# Fitting a minibinder to a tick MD-2-related lipid-recognition protein

The binder covers a patch of strands and loops on an MD-2-related lipid-recognition domain-containing protein from hard ticks (Ixodidae). Leucines, prolines, methionines and aromatic rings share this surface with several charged residues.

Target sequence: MNGAAALGVLVFAVMAQARQISFKSCGGAVQSVQMQPCSSEPCAIRRGDTARIDMAFTSNQNSPTLVMAISAMLEDDLELPLPMTDRDGCKGRGIQCPLRESAAYTFNYKLKVEPFYPKMNTTAKLNLTGARGTVACVQFPVRLVD

The minibinder has 77 residues and lays two helices against the patch.

Starting binder sequence: NNSKSGFPSEEMLAIARMYIGIAEFYADKPNAQEDMELVFELLKLARSRADESYKEELQELIDGFEAELEEHKREHA

In silico complex, binder last:
């Protein structure tokens, strides 16, 4: 551990804070969720900024594929998915498919929160689906702010 | 507004406009028609769950988007 370089990184970590956050499981075996930037929960994400999420999970299946979905949960019974141009969880997201049952993975994702998205407080849902169903699913509150 | 129940109806319009924005922003990407068709279904879902006072405005958004979708389909038929 070096002193000056490590201290410099620590000082600027406030500008790029990452945080392990509390979440509710909606399926699979998820060990942790980390969001960046996030100084406190619920994580506040500025419209126009990119949110980064890292989810550590243990796969419950062998699967050649992994499909991701992000949704806003407005009421207990209303799920509004976020349309996405690339839902392939195997492509550049820290996952080497095929998934092996009982193996550990960390899923990485960067979401641009576009300036035209509404300011809102909601529960985000992140779901990863393999060939035999849900592999990892979490819900956690977020705030979209200016 | 401090709760989701006081927020959902007003948020439906905001979410509907977000869906349209996403579809329009990515209209030139591969599989844009598939995403536009999804947005169309999501707009109808949003209208079905919206407070009655917002349904007419949501229907106007849906009608406009449907015209865009039909035009896109003709251009790529």
């Amino acid at each position: 551990m070096n002193g000056a370089a490590a201290l410099g990184v620590l000082v600027f970590a406030v500008m790029a804070q990452a945080r392990q956050i509390s979440f509710k499981s909606c399926g699979g075996a998820v060990q942790s969720v980390q969001m960046q930037p996030c100084s406190s929960e619920p994580c506040a994400i500025r419209r126009g900024d990119t949110a980064r999420i890292d989810m550590a999970f243990t796969s419950n299946q062998n699967s050649p594929t992994l499909v991701m979905a992000i949704s806003a949960m407005l009421e207990d019974d209303l799920e509004l998915p976020l349309p996405m141009t690339d839902r392939d969880g195997c492509k550049g997201r820290g996952i080497q498919c095929p998934l092996r049952e009982s193996a550990a993975y960390t899923f990485n994702y960067k979401l641009k929160v576009e300036p035209f998205y509404p300011k809102m407080n909601t529960t985000a849902k992140l779901n990863l689906t393999g060939a035999r169903g849900t592999v990892a699913c979490v819900q956690f509150p977020v705030r979209l702010v200016d | 507004n401090n709760s989701k129940s006081g927020f959902p109806s007003e948020e439906m319009l905001a979410i509907a406009r977000m869906y349209i924005g996403i579809a329009e922003f990515y209209a030139d990407k591969p599989n844009a028609q598939e995403d536009m068709e999804l947005v169309f279904e999501l707009l109808k879902l949003a209208r079905s769950r919206a407070d009655e006072s917002y349904k007419e405005e949501l229907q106007e958004l849906i009608d406009g988007f449907e015209a865009e979708l039909e035009e896109h389909k003709r251009e790529h038929a």

Every structure and outcome here is computed, and none is measured. Each mutant is compared with the current lead, initially the starting design, and its replacements carry forward only if it takes the lead.

## The opening loop and the two helices

Q: How should the F7V mutant rank against the current lead?

A: Level with it in predicted binding. Neither phenylalanine nor valine makes a steady target contact from this position in the binder's opening loop.

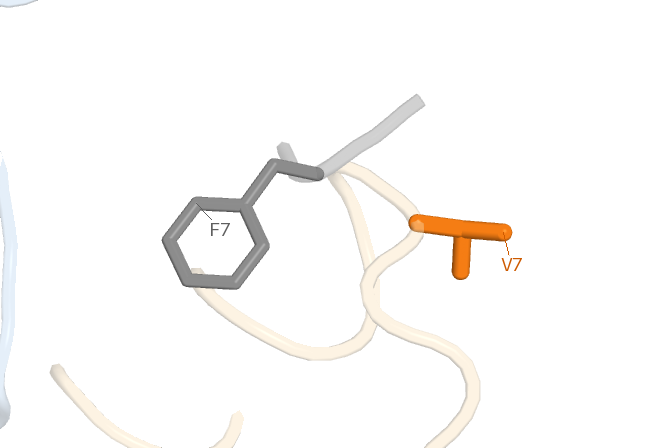
F7V, with the old side chain in gray overlaid on the new pose in orange; target residues, blue in other close-ups, are too distant to draw. Dashes in these pictures mark polar contacts in a single prediction; some don't hold up in repeat predictions, and the text doesn't count them.

Q: How would G21L change engagement with the target?

A: Predicted engagement is about unchanged. On helix 1, leucine rests against target Phe116, which glycine only grazes. Binder Ile15 and Arg49 lose contacts, however, perhaps cancelling the gain.

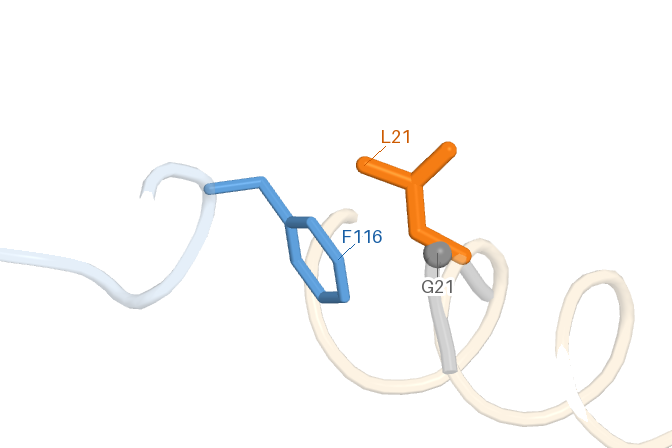
G21L beside target Phe116.

Q: Would the binder bind better or worse after I22M and R49K?

A: Worse, by prediction. In the lead, Ile22 on helix 1 nestles among target Pro83, Phe116 and Tyr117, while Arg49 on helix 2 touches target Leu78 and forms a salt bridge with Asp77. The mutant has no reliable pose, and neither replacement can be blamed alone.

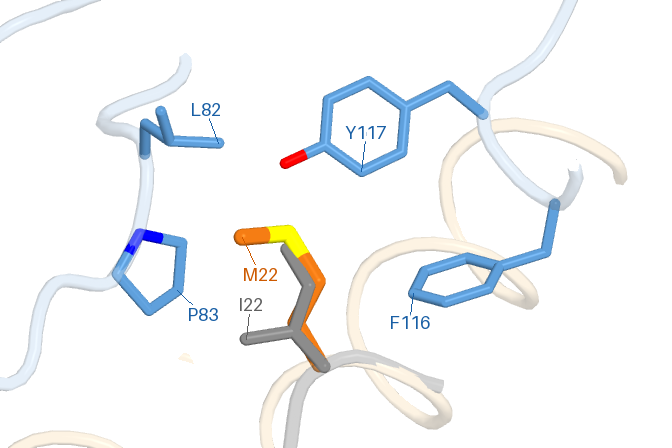
I22M near target Leu82, Pro83, Phe116 and Tyr117.

Q: Would swapping the current lead for the R49P mutant improve our hit?

A: No, it is a predicted setback, with no dependable pose. Proline cannot pair with target Asp77 as arginine does, and its missing backbone NH may also disrupt helix 2.

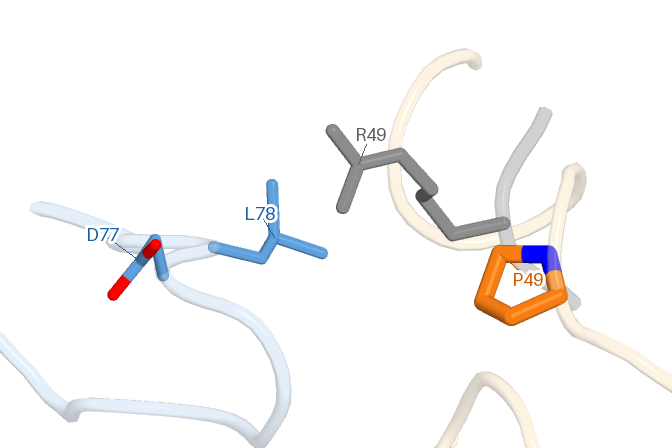
R49P near target Asp77 and Leu78.

Q: Is it true that M18V with I22Y would alter recognition of the target?

A: True, predicted recognition is impaired. The lead's Met18, one turn from Ile22, lies against target Tyr117 and Pro118. Valine may fall short and tyrosine may crowd its neighbours, but the uncertain pose settles neither idea.

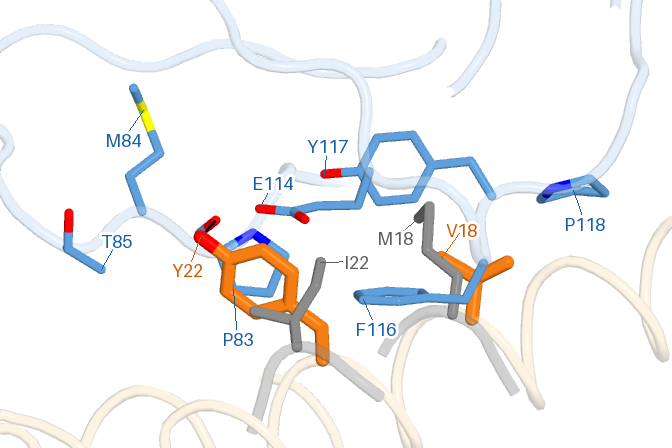
M18V and I22Y near target Pro83, Phe116, Tyr117 and Pro118.

Q: Do D35Y and L45V make this a better or a worse binder?

A: A worse binder, as modelled. Both alter helix 2, where Asp35 forms a salt bridge with target Arg87 and Leu45 meets target Leu78 and Leu80. Lost charge or shorter reach could matter, though there is no trustworthy pose to check.

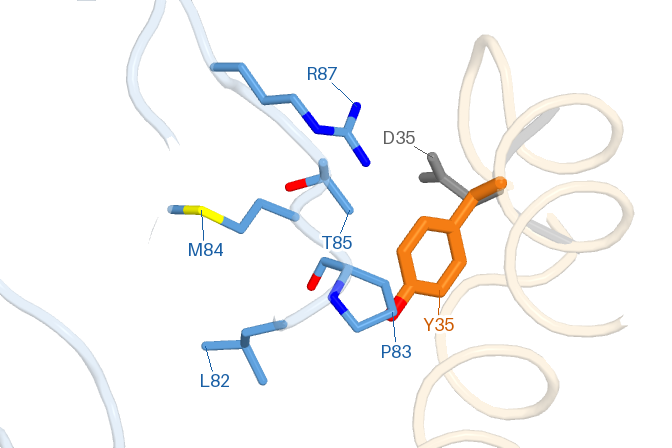
D35Y overlaid on the earlier pose, near target Pro83, Met84, Thr85 and Arg87.

## Along helix 1

Q: Where should the mutant with F7W and E11Q rank against the current lead?

A: About level in predicted binding. Tryptophan reaches target Leu74, where phenylalanine has no steady contact. Glutamine only brushes target Met120, which glutamate lies against, and binder Arg49 leaves target Leu78.

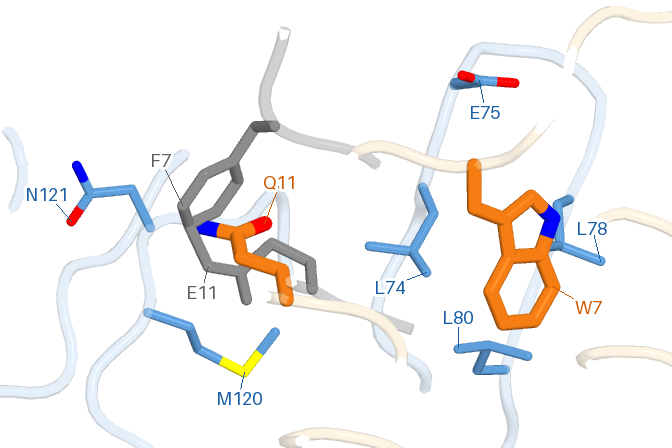
F7W and E11Q, with the old binder overlaid on the new pose, near target Leu74, Met120 and Asn121.

Q: What would E11L do to engagement with the target?

A: It greatly strengthens predicted engagement, and this mutant becomes the current lead. Glutamate contacts target Met120, whereas leucine covers both Met120 and Pro118. A hydrophobic side chain probably suits these nonpolar neighbours better than a carboxylate, which is costly to remove from water. The gain comes even though binder Ile15 loses touch with target Leu74 and Met120.

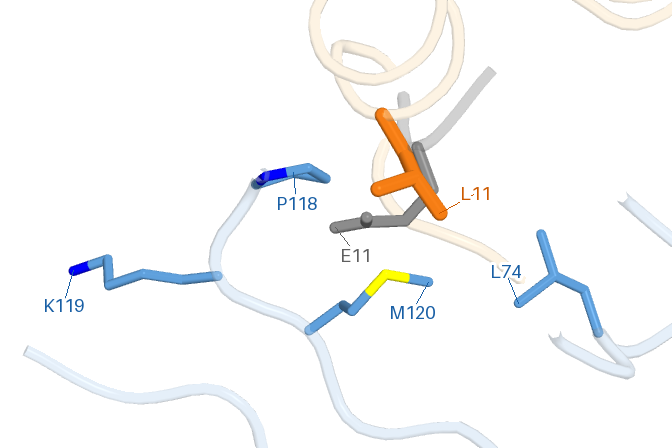
E11L near target Leu74, Pro118, Lys119 and Met120.

Q: Would binding be better or worse after Y19R?

A: Far worse, the prediction says. Binder Tyr19 lies against target Pro83 and hydrogen-bonds to the backbone of Pro81. The mutant cannot be placed reliably; flexible, charged arginine presumably cannot match a rigid ring tipped with a hydroxyl.

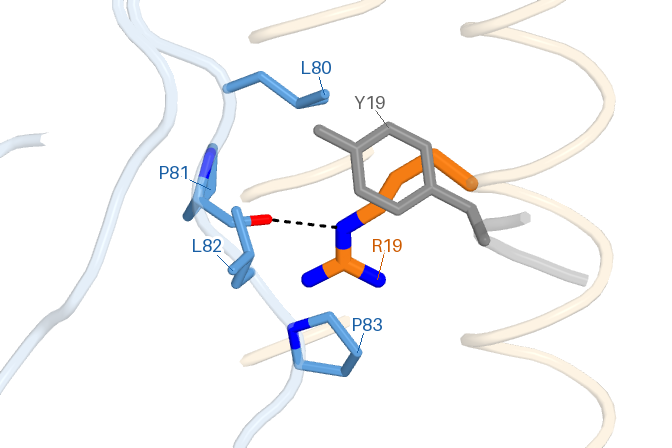
Y19R near target Leu80, Pro81, Leu82 and Pro83.

Q: Would adopting F25K and K29A improve our hit?

A: Yes, a predicted improvement, and both enter the current lead. Binder Phe25 has no steady partner, but lysine lies along target Glu114 and forms a salt bridge with it. In the following loop, Ala29 grazes target Thr85, where Lys29 makes no lasting contact. The charge pair is a plausible cause, although neither replacement is tested alone.

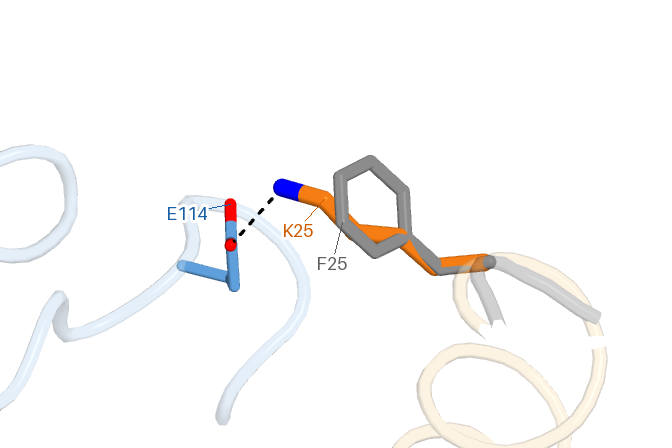
F25K beside target Glu114.

## The opening loop and helix positions revisited

Q: Is it true that F7V with A46L would alter recognition?

A: Not true; predicted recognition stays steady. Valine meets target Leu74 and Glu75, where phenylalanine only skims Glu75, and leucine on helix 2 adds a contact with target Leu80. Binder Met12 loses target Leu78, possibly offsetting these additions.

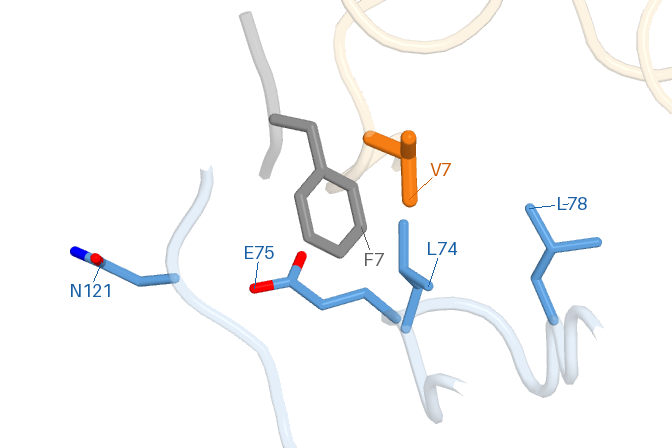
F7V near target Leu74, Glu75, Leu78 and Asn121.

Q: Does F7V alone turn the current lead into a better or a worse binder?

A: Neither; it is expected to stay comparable. Valine trades a light touch on target Glu75 for contact with Leu74, while binder Lys25 comes near the like charge of target Lys112.

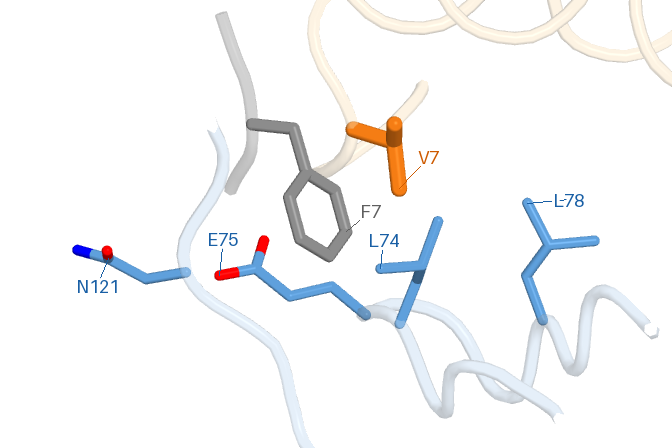
F7V with target Leu74, Glu75, Leu78 and Asn121 drawn.

Q: How should the mutant with G6N and L11I rank against the current lead?

A: Level with it, by prediction. Asparagine loses glycine's faint contact with target Glu75. Isoleucine keeps target Met120 but not Pro118, suggesting that hydrophobic character at binder position 11 matters more than that particular contact.

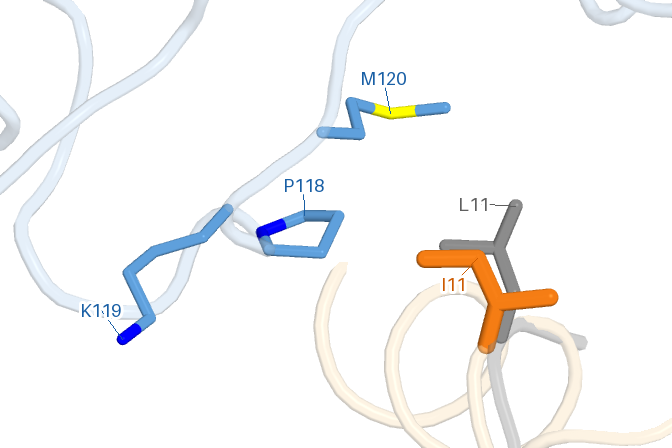
L11I near target Pro118, Lys119 and Met120.

Q: How would F7V with D35I change engagement?

A: It strengthens predicted engagement, and both join the current lead. By this stage binder Asp35 only skims target Met84 and Thr85, with no steady bridge to Arg87. Isoleucine settles against target Pro83, Met84 and Thr85, while valine meets Leu74 and Glu75. Since F7V alone is neutral in the same background, the nonpolar fit of binder Ile35 is the likelier cause.

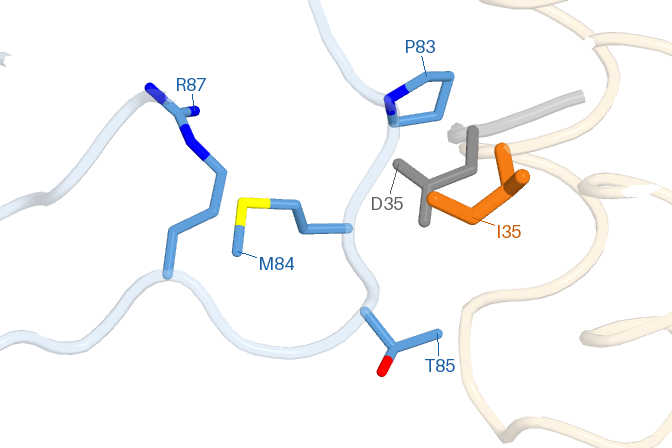
D35I near target Pro83, Met84, Thr85 and Arg87.

## The central face of helix 1

Q: Would the binder bind better or worse after G6S and M12L?

A: Far worse, as computed. Binder Met12 rests on target Leu78, which leucine scarcely reaches, and serine adds only a faint touch on target Glu75. The binder shifts, gaining some contacts but losing the hydrogen bond from its Asn31 to the backbone of target Thr85.

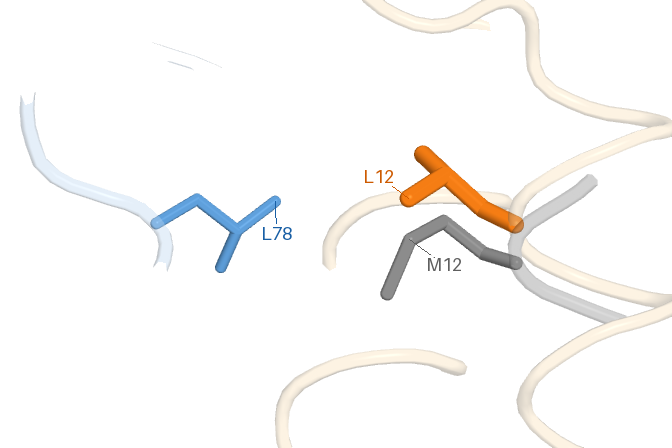
M12L beside target Leu78.

Q: Would switching to the mutant with S5R and I22R improve our hit?

A: No, it is a large predicted setback. Binder Arg5 merely grazes target Glu75. Binder Arg22 hydrogen-bonds to target Tyr117 and the Pro83 backbone, but gives up isoleucine's close fit against Phe116 and Tyr117. Those bonds may not repay the cost of putting a charge in nonpolar surroundings.

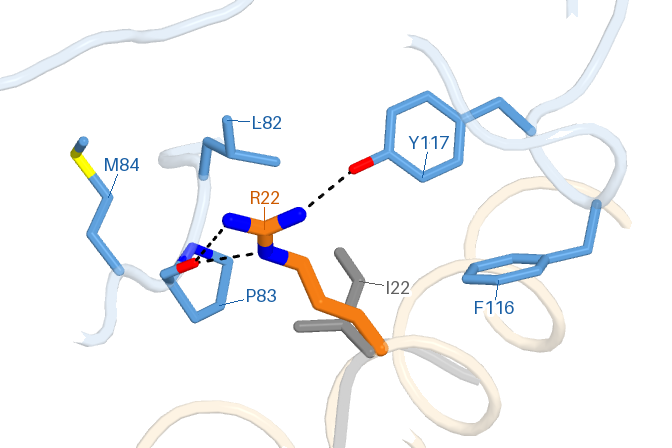
I22R near target Leu82, Pro83, Phe116 and Tyr117.

Q: Is it true that I22N with N31L would alter recognition?

A: True, predicted recognition is severely impaired. Binder Asn22 keeps target Phe116 but loses Pro83 and Tyr117. In the binder's connecting loop, Leu31 meets target Arg87 in place of asparagine's hydrogen bond to Thr85, and the pose shifts. Either loss could contribute.

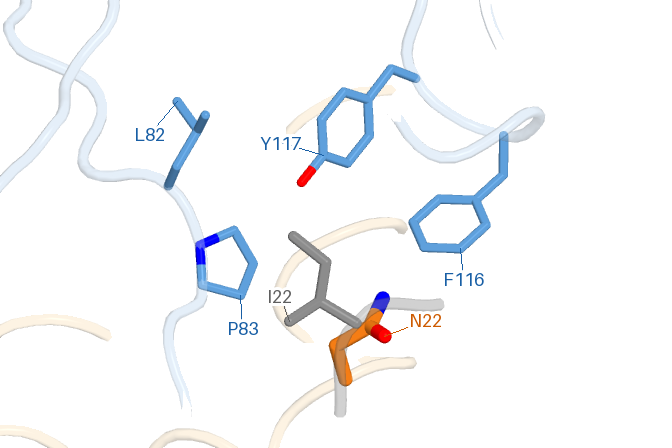
I22N near target Leu82, Pro83, Phe116 and Tyr117.

Q: Does M12L by itself make a better or a worse binder?

A: A much worse binder in the prediction, with no reliable pose. This replacement is therefore harmful without G6S. Unbranched methionine may reach target Leu78 in a way that leucine, although also hydrophobic, cannot.

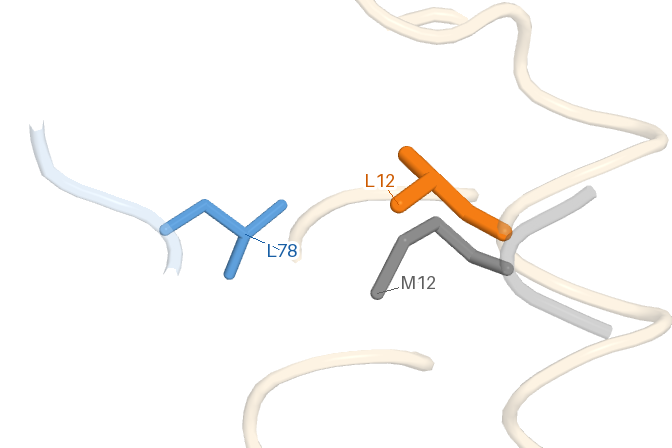
M12L with target Leu78 drawn.

Q: How should the mutant with Y19P and L45V rank against the current lead?

A: Far below it in predicted binding. Proline loses tyrosine's hydrogen bond to target Pro81 and hardly reaches Pro83, while valine only brushes target Leu78, where leucine sits snugly. Binder Leu11, Met12 and Ile15 each lose a contact too, perhaps because proline distorts helix 1.

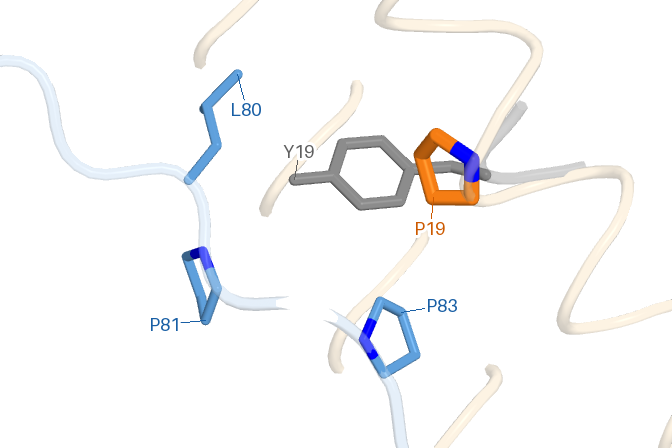
Y19P near target Leu80, Pro81 and Pro83.

## What this target wants

The best design overall carries F7V, E11L, F25K, K29A and D35I. It is predicted to bind far better than the start, with a confidently modelled interface.

Final binder sequence: NNSKSGVPSELMLAIARMYIGIAEKYADAPNAQEIMELVFELLKLARSRADESYKEELQELIDGFEAELEEHKREHA

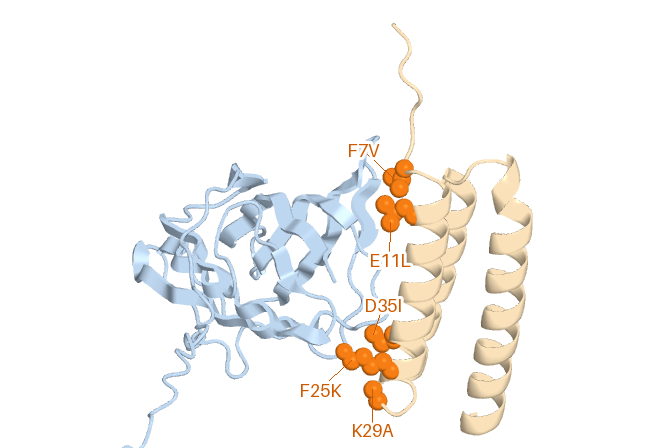
The final complex, with the target pale blue, the binder pale orange and the side chains that differ from the start as orange spheres.

The predictions favor a largely hydrophobic face on helix 1. It has leucine or isoleucine at position 11 against target Met120, Met12 against target Leu78, and Met18 and Ile22 against the target's Phe116 and Tyr117. Binder Tyr19 supplies both a ring for target Pro83 and a hydrogen bond to the Pro81 backbone.

On helix 2, they favor isoleucine at position 35 beside target Pro83 to Thr85, with binder Leu45 and Arg49 retained near target Leu78. At the rim, the favored design pairs Lys25 with target Glu114 and Asn31 with the backbone of target Thr85, though neither contribution is isolated. Binder position 7 tolerates several nonpolar side chains, and extra bulk at 21 or 46 brings no evident gain.

The clearest things to avoid, by prediction, are leucine at 12, arginine at 19 and proline within the helices. Every mutant that replaces binder Ile22 also fares worse, always alongside another replacement, so the predictions favor keeping that isoleucine.